Biochemist: The target is a MarR family DNA-binding transcriptional regulator from Pseudomonadota: MADLPAVPSSQPFVDGYLAYLLARASHLISGEFHREVEASGLSVQEWRVLATLADRPDCTVGALAEITLTKQPTLTKLVDRMAHDGLVLRRAGKTDRRQALVSITPRGLALVQPLLERAAQHERAVLNDFGVRQGAQLKETLRQLIALHTQR

The starting design is a 67-residue minibinder: MTARELLEELERGHEDYEDRVSEFMENADYSDDDAAAARAVLNEEQERTGEYFIIKALLEAYIIRNS

How does it sit?

Structural biologist: The structures and binding effects here are all computed predictions, not measurements. The binder's second helix runs from target S43 and E46, past R48, to Y20 and Y17. Its first helix meets target T74 and K77, and the connecting loop reaches target R81 and H84.

Biochemist: Round one substitutes E26M, N43D and E60H in the binder. E26 rests on target K77, N43 on target E38 and S43, and E60 hydrogen-bonds to target Y17. Does this help, hurt or do nothing?

Structural biologist: It hurts predicted binding, so the start remains our working design. D43 puts a negative charge near target E38, and H60 loses the hydrogen bond. Either could outweigh M26's new backbone hydrogen bond to target K77.

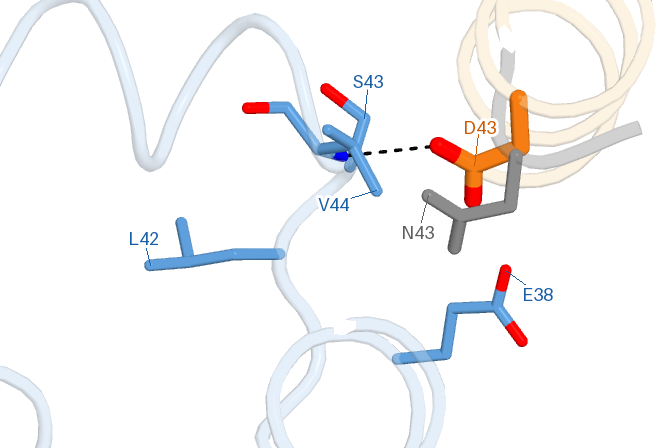
N43D near target E38, S43 and V44, with the old side chain gray, the new one orange and target residues blue. The close-ups each come from a single predicted structure, whose polar contacts are dashed; the text goes by what most predictions agree on, which may be fewer bonds.

Biochemist: Next come I54V, A57T and E60Q, where the old residues cover target Y17, A19, Y20, A23, R24 and H27. How does binding change?

Structural biologist: Predicted binding stays about the same, and the working design stands. V54 keeps its partners, while T57 and Q60 loosen contact with target Y17, suggesting the hydrogen bond there is dispensable.

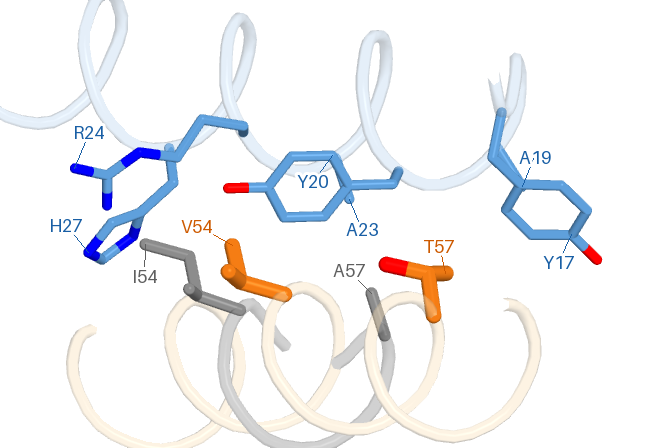
I54V and A57T beside target Y17, Y20 and A23.

Biochemist: Take Y30T, E45M and A61W. Y30 lies against target R81 and H84, E45 grazes target Q45, and A61 meets target Y17. Does this retain, exceed or fall short of the working design's binding?

Structural biologist: It falls far short in the prediction, with no reliable placement. Shrinking the loop aromatic or putting tryptophan in an alanine's space could be responsible.

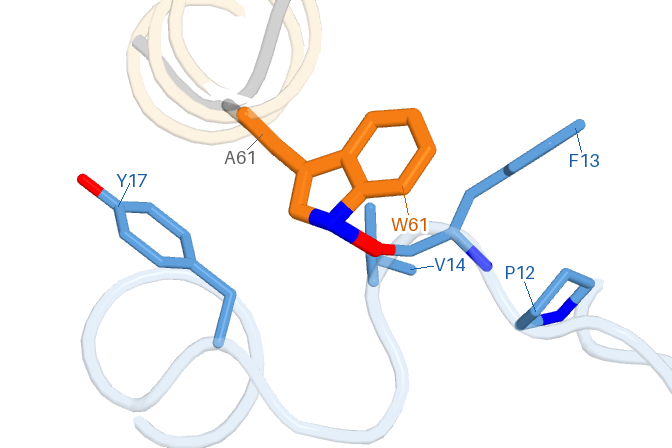
A61W near target F13 and Y17.

Biochemist: Now E15D, L42I and F53W. Binder L42 rests on target S43, while E15 and F53 skim target K71 and A23, respectively. Does the binder become less sticky?

Structural biologist: Yes, it is predicted to be far less sticky, and no convincing complex forms. Isoleucine's branching near the backbone or tryptophan's bulk may spoil the fit.

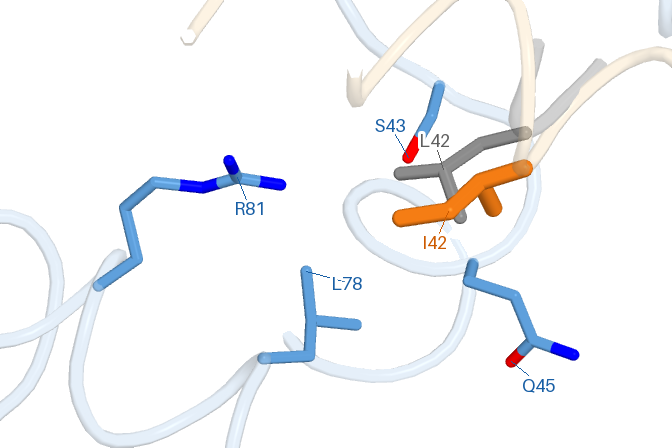
L42I beside target S43, Q45 and L78.

Biochemist: How do you rate Y30E, G50N and A57I? Y30 contacts target R81 and H84, G50 brushes target H27, and A57 nestles among target Y17, A19 and Y20.

Structural biologist: They hurt modelled binding greatly, leaving the pose uncertain. The loop loses its aromatic again, and I57 may crowd the target tyrosines.

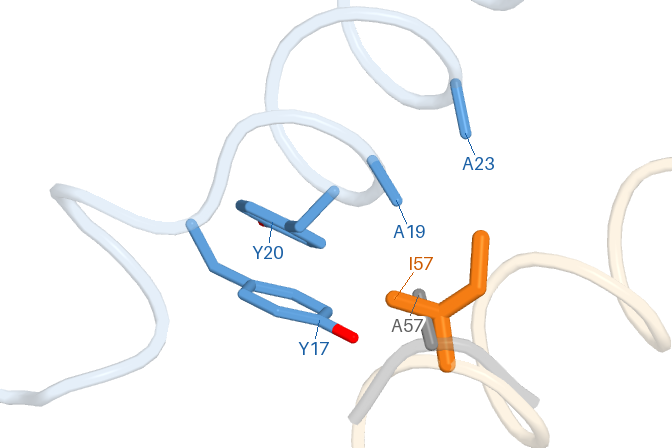
A57I among target Y17, A19 and Y20.

Biochemist: What do S22A, D34G and E45Q do to binding? S22 hydrogen-bonds to target T74, D34 has no steady partner, and E45 grazes target Q45.

Structural biologist: They boost predicted binding, and this becomes the working design. A22 settles against target P73, while binder A28 and A38 gain contacts with target R81. G34 and binder Q45 touch the target only lightly. Removing two negative charges and loosening the start of the second helix may let the binder seat better, but no single substitution can take the credit.

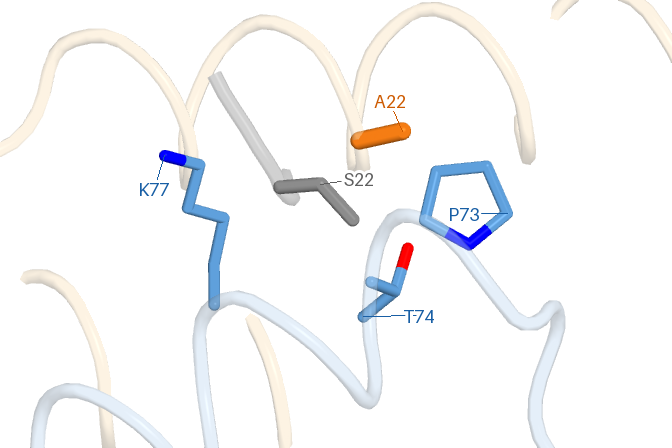
S22A near target P73, T74 and K77.

Biochemist: Consider Y30D, Q45K and I54G. Y30 meets target R81 and H84, binder Q45 skims target Q45 and T74, and I54 covers target Y20, A23, R24 and H27. Is binding retained, exceeded or reduced?

Structural biologist: The computed binding falls far short, without a dependable pose. Glycine removes a hydrophobic side chain and tends to destabilize helices, which may compound the loss of Y30.

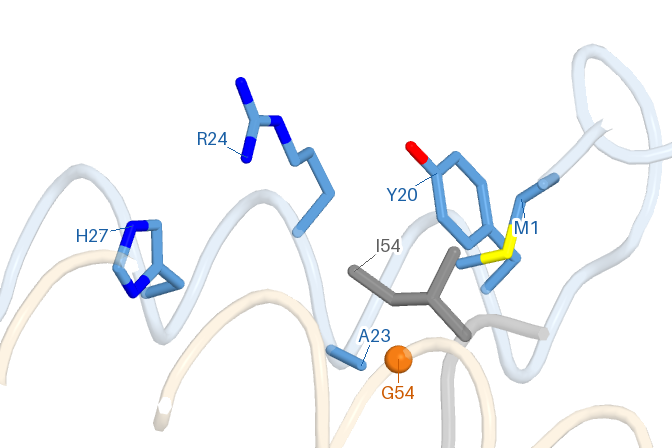
I54G opposite target Y20, A23, R24 and H27.

Biochemist: Round eight brings Q46Y, G50E and F53L. Q46 touches target H34 and V44 and hydrogen-bonds to target R48, while G50 and F53 brush target H27 and A23. Is the binder less sticky?

Structural biologist: No, it is predicted to be stickier, and it becomes the working design. Y46 keeps the glutamine's contacts and adds packing against target R48 and L69. E50 hydrogen-bonds to target H27, and L53 grazes target L69. A broader ring that still hydrogen-bonds, together with glutamate's reach, plausibly outweighs the contacts lost elsewhere.

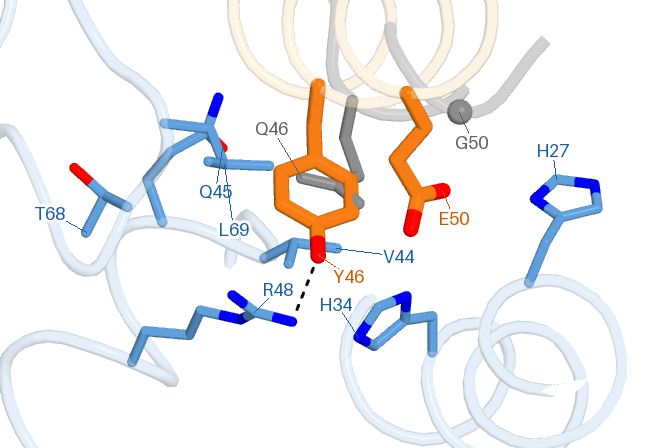
Q46Y and G50E near target H27, H34, R48 and L69.

Biochemist: A28D, G34D and A35T all replace residues that lightly touch target R81. Helpful, harmful or neutral?

Structural biologist: Harmful to predicted binding. D28 forms a salt bridge with target R81 and T35 hydrogen-bonds to it, but binder D29 and A38 lose their hold on it, and E26 loses a salt bridge to target K77. The new contacts seem to displace more useful ones.

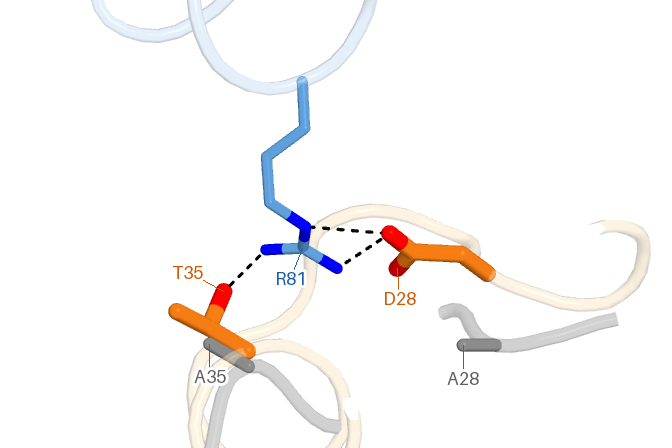
A35T and A28D around target R81.

Biochemist: How do E18W, D19Q and L59W affect binding? E18 skims target L69, K71 and T74, D19 forms a salt bridge with target K71, and L59 has no steady partner.

Structural biologist: They severely erode predicted binding, and the placement becomes unreliable. Losing the charge pair and accommodating two tryptophans are both plausible costs.

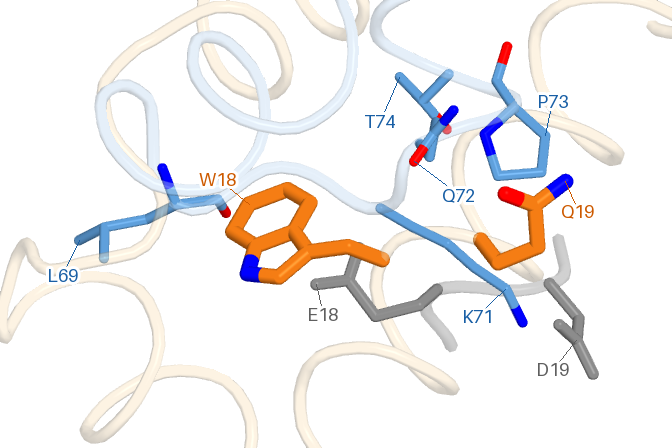
E18W and D19Q, laid onto the earlier pose, near target L69, K71 and T74.

Biochemist: Then E50D, A57G and R65L. E50 hydrogen-bonds to target H27, A57 meets target Y17 and A19, and R65 leans on target F13. Does this match, beat or trail the working design?

Structural biologist: It trails in predicted binding. D50 keeps the hydrogen bond, but G57 hardly reaches the target and L65 loses contact, so the damage probably lies toward the helix's end.

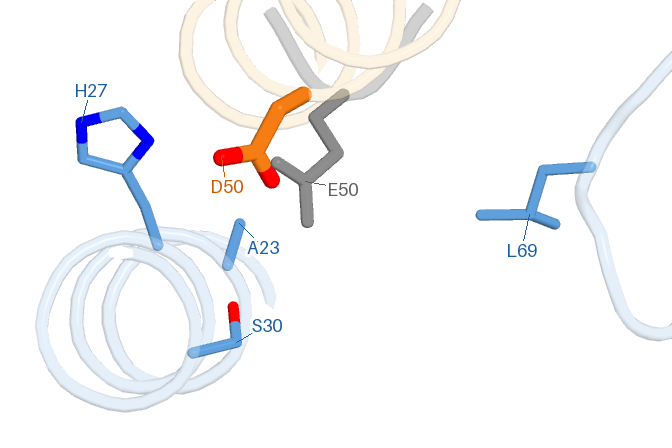
E50D beside target H27 and S30.

Biochemist: With A3G, L42R and L53A, does stickiness drop? A3 has no steady partner, and L53 grazes target L69. Binder L42 sits against target Q45 and L78, its backbone hydrogen-bonding to that glutamine.

Structural biologist: Yes, predicted stickiness drops sharply, with no trustworthy pose. A long, charged arginine may fit poorly in the leucine's place, though the other substitutions could contribute.

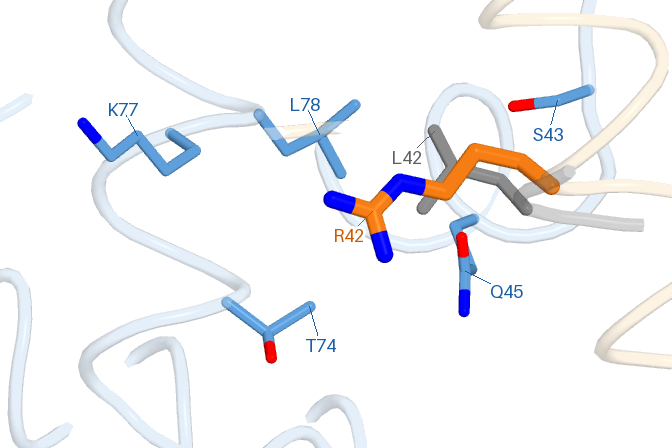
L42R near target Q45, K77 and L78.

Biochemist: Rate L6N, R39K and R65F. L6 makes no steady contact, and R65 touches target F13. R39 forms salt bridges with target E46 and D85, hydrogen-bonds to target G41's backbone, and rests on target L42 and S43.

Structural biologist: They hurt predicted binding, despite some new contacts elsewhere. F65 still meets target F13. K39 touches target G41 and pairs with target E46, but loses the hydrogen bond and the other salt bridge. Arginine's broad, charged tip probably serves several partners better than lysine's amine.

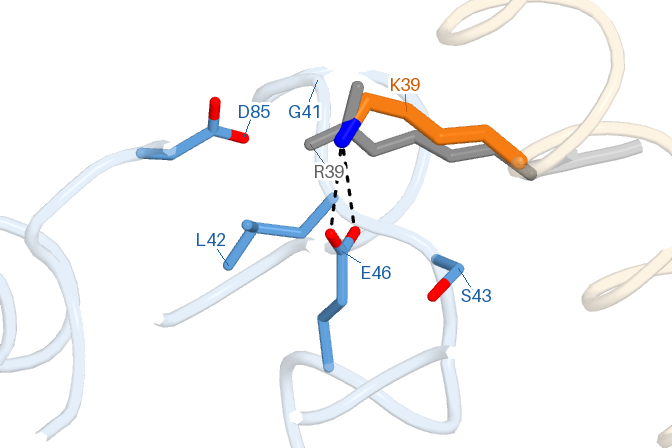
R39K among target G41, E46 and D85.

Biochemist: What happens to binding with M25S, A38Y and L42N? M25 lies on target K77, A38 on target R81, and binder L42 on target Q45 and L78.

Structural biologist: Modelled binding erodes badly, and no clear arrangement emerges. Two hydrophobic contacts turn polar while a small residue grows bulky, and any of these might disrupt packing.

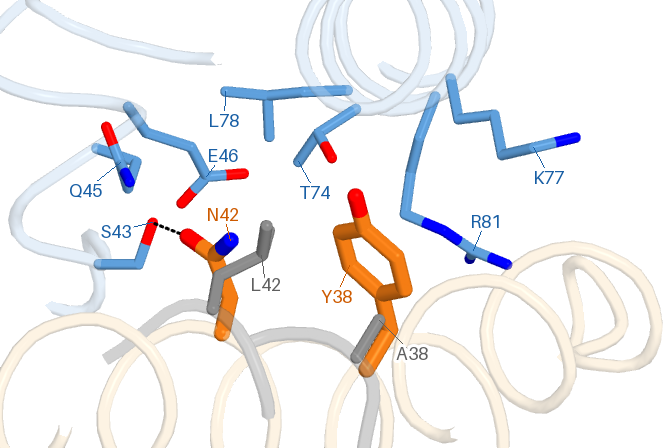
L42N and A38Y near target Q45, L78 and R81.

Biochemist: Next are Q45D, Y46D and I54F. Binder Q45 now hydrogen-bonds to target Q45 and the backbone of target L69. Y46 contacts target H34, V44, R48 and L69, and I54 meets target Y20 and A23. Does binding hold, rise or fall short?

Structural biologist: It is predicted to fall short. D46 gains a salt bridge to target R48 but packs only against target V44. D45 loses the hydrogen bonds, and F54 loses target A23. The new charge pair apparently cannot cover those losses.

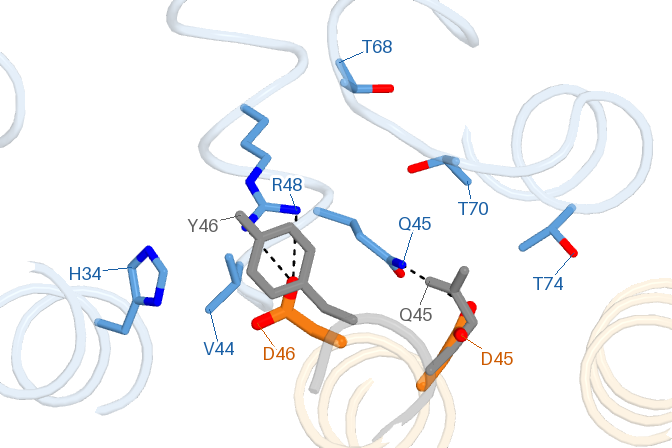
Y46D and Q45D beside target V44, Q45 and R48.

Biochemist: Do A22L, L42I and Y46R make it less sticky? A22's backbone hydrogen-bonds to target T74, binder L42 meets target Q45 and L78, and Y46 lies among target H34, V44, R48 and L69.

Structural biologist: Yes, much less sticky by prediction, with the pose unresolved. R46 may repel target R48, and isoleucine at binder position 42 is again a suspect.

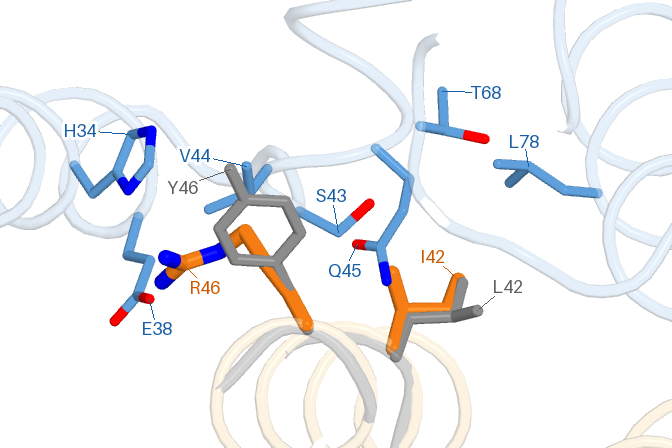
Y46R and L42I, laid onto the earlier pose, near target H34, V44 and L78.

Biochemist: Do L6F, N43S and Y62K help, hurt or neither? Of the old residues, only N43 has steady contacts, touching target E38 and S43 and hydrogen-bonding to target V44's backbone.

Structural biologist: They hurt predicted binding greatly, and the binder finds no convincing position. Serine may be too short for that hydrogen bond, or the other substitutions may disturb the binder's fold.

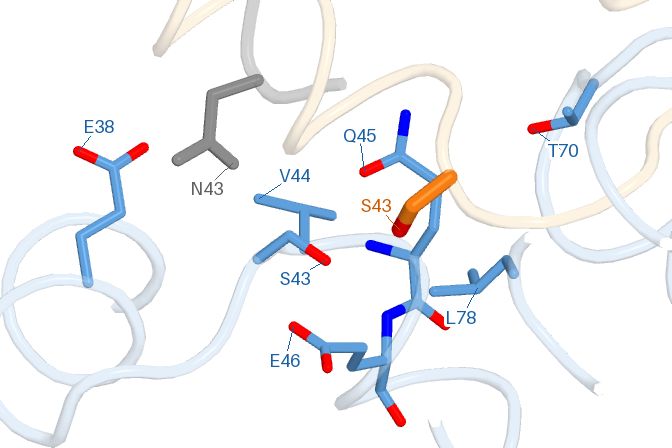
N43S, laid onto the earlier pose, beside target E38, S43 and V44.

Biochemist: How does binding respond to E47L, E50D and A61T? E47 brushes target H27, E50 hydrogen-bonds to it, and A61 sits against target F13 and Y17.

Structural biologist: Computed binding erodes severely, without a reliable complex. D50 keeps its hydrogen bond in round eleven, so suspicion falls more on L47 or on T61 crowding the target's aromatic rings.

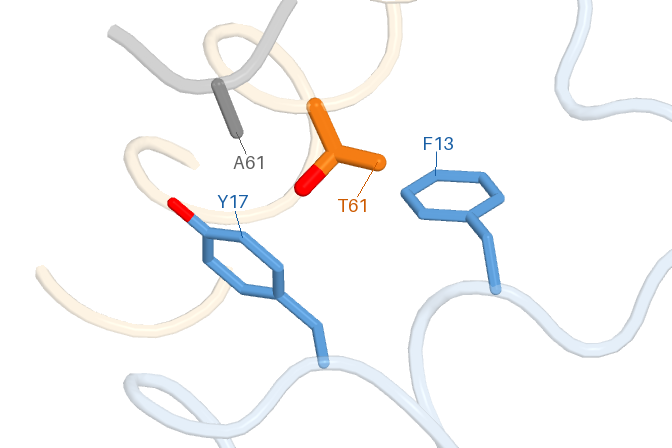
A61T against target F13 and Y17.

Biochemist: Which design is best overall?

Structural biologist: The one from round eight, carrying S22A, D34G, E45Q, Q46Y, G50E and F53L. It has a confidently modelled interface and far better predicted binding than the start: MTARELLEELERGHEDYEDRVAEFMENADYSDDGAAAARAVLNEQYERTEEYLIIKALLEAYIIRNS

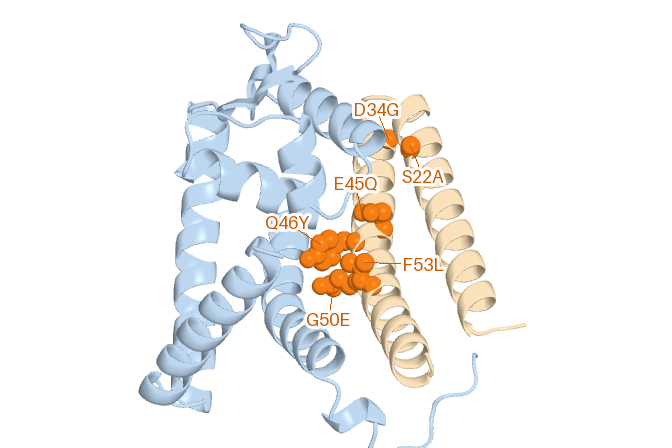
The final complex, with the target pale blue, the binder pale orange and side chains differing from the start as orange spheres.

Biochemist: So what does this target want from a binder?

Structural biologist: Because the substitutions come in groups, individual preferences are inferences. At the binder's center, the predictions favor arginine at 39 for target E46 and D85, leucine at 42 against target L78, and neutral amides at 43 and 45 for hydrogen bonds to the target's backbone. They also favor tyrosine at 46 beside target R48 and an acidic residue at 50 reaching target H27.

Farther along, hydrophobic I54 and L58 cover target Y20, small alanines at 57 and 61 fit beside target Y17, and R65 meets target F13. On the other flank, binder E15, D19 and E26 pair with target K71 and K77, and aromatic Y30 rests on target R81 and H84.

The predictions argue against replacing binder Y30 or L42, putting bulky residues at 57 or 61, stripping 54 to glycine, or placing like charges near target E38 or R48. They also disfavor adding a salt bridge at the expense of existing packing and hydrogen bonds.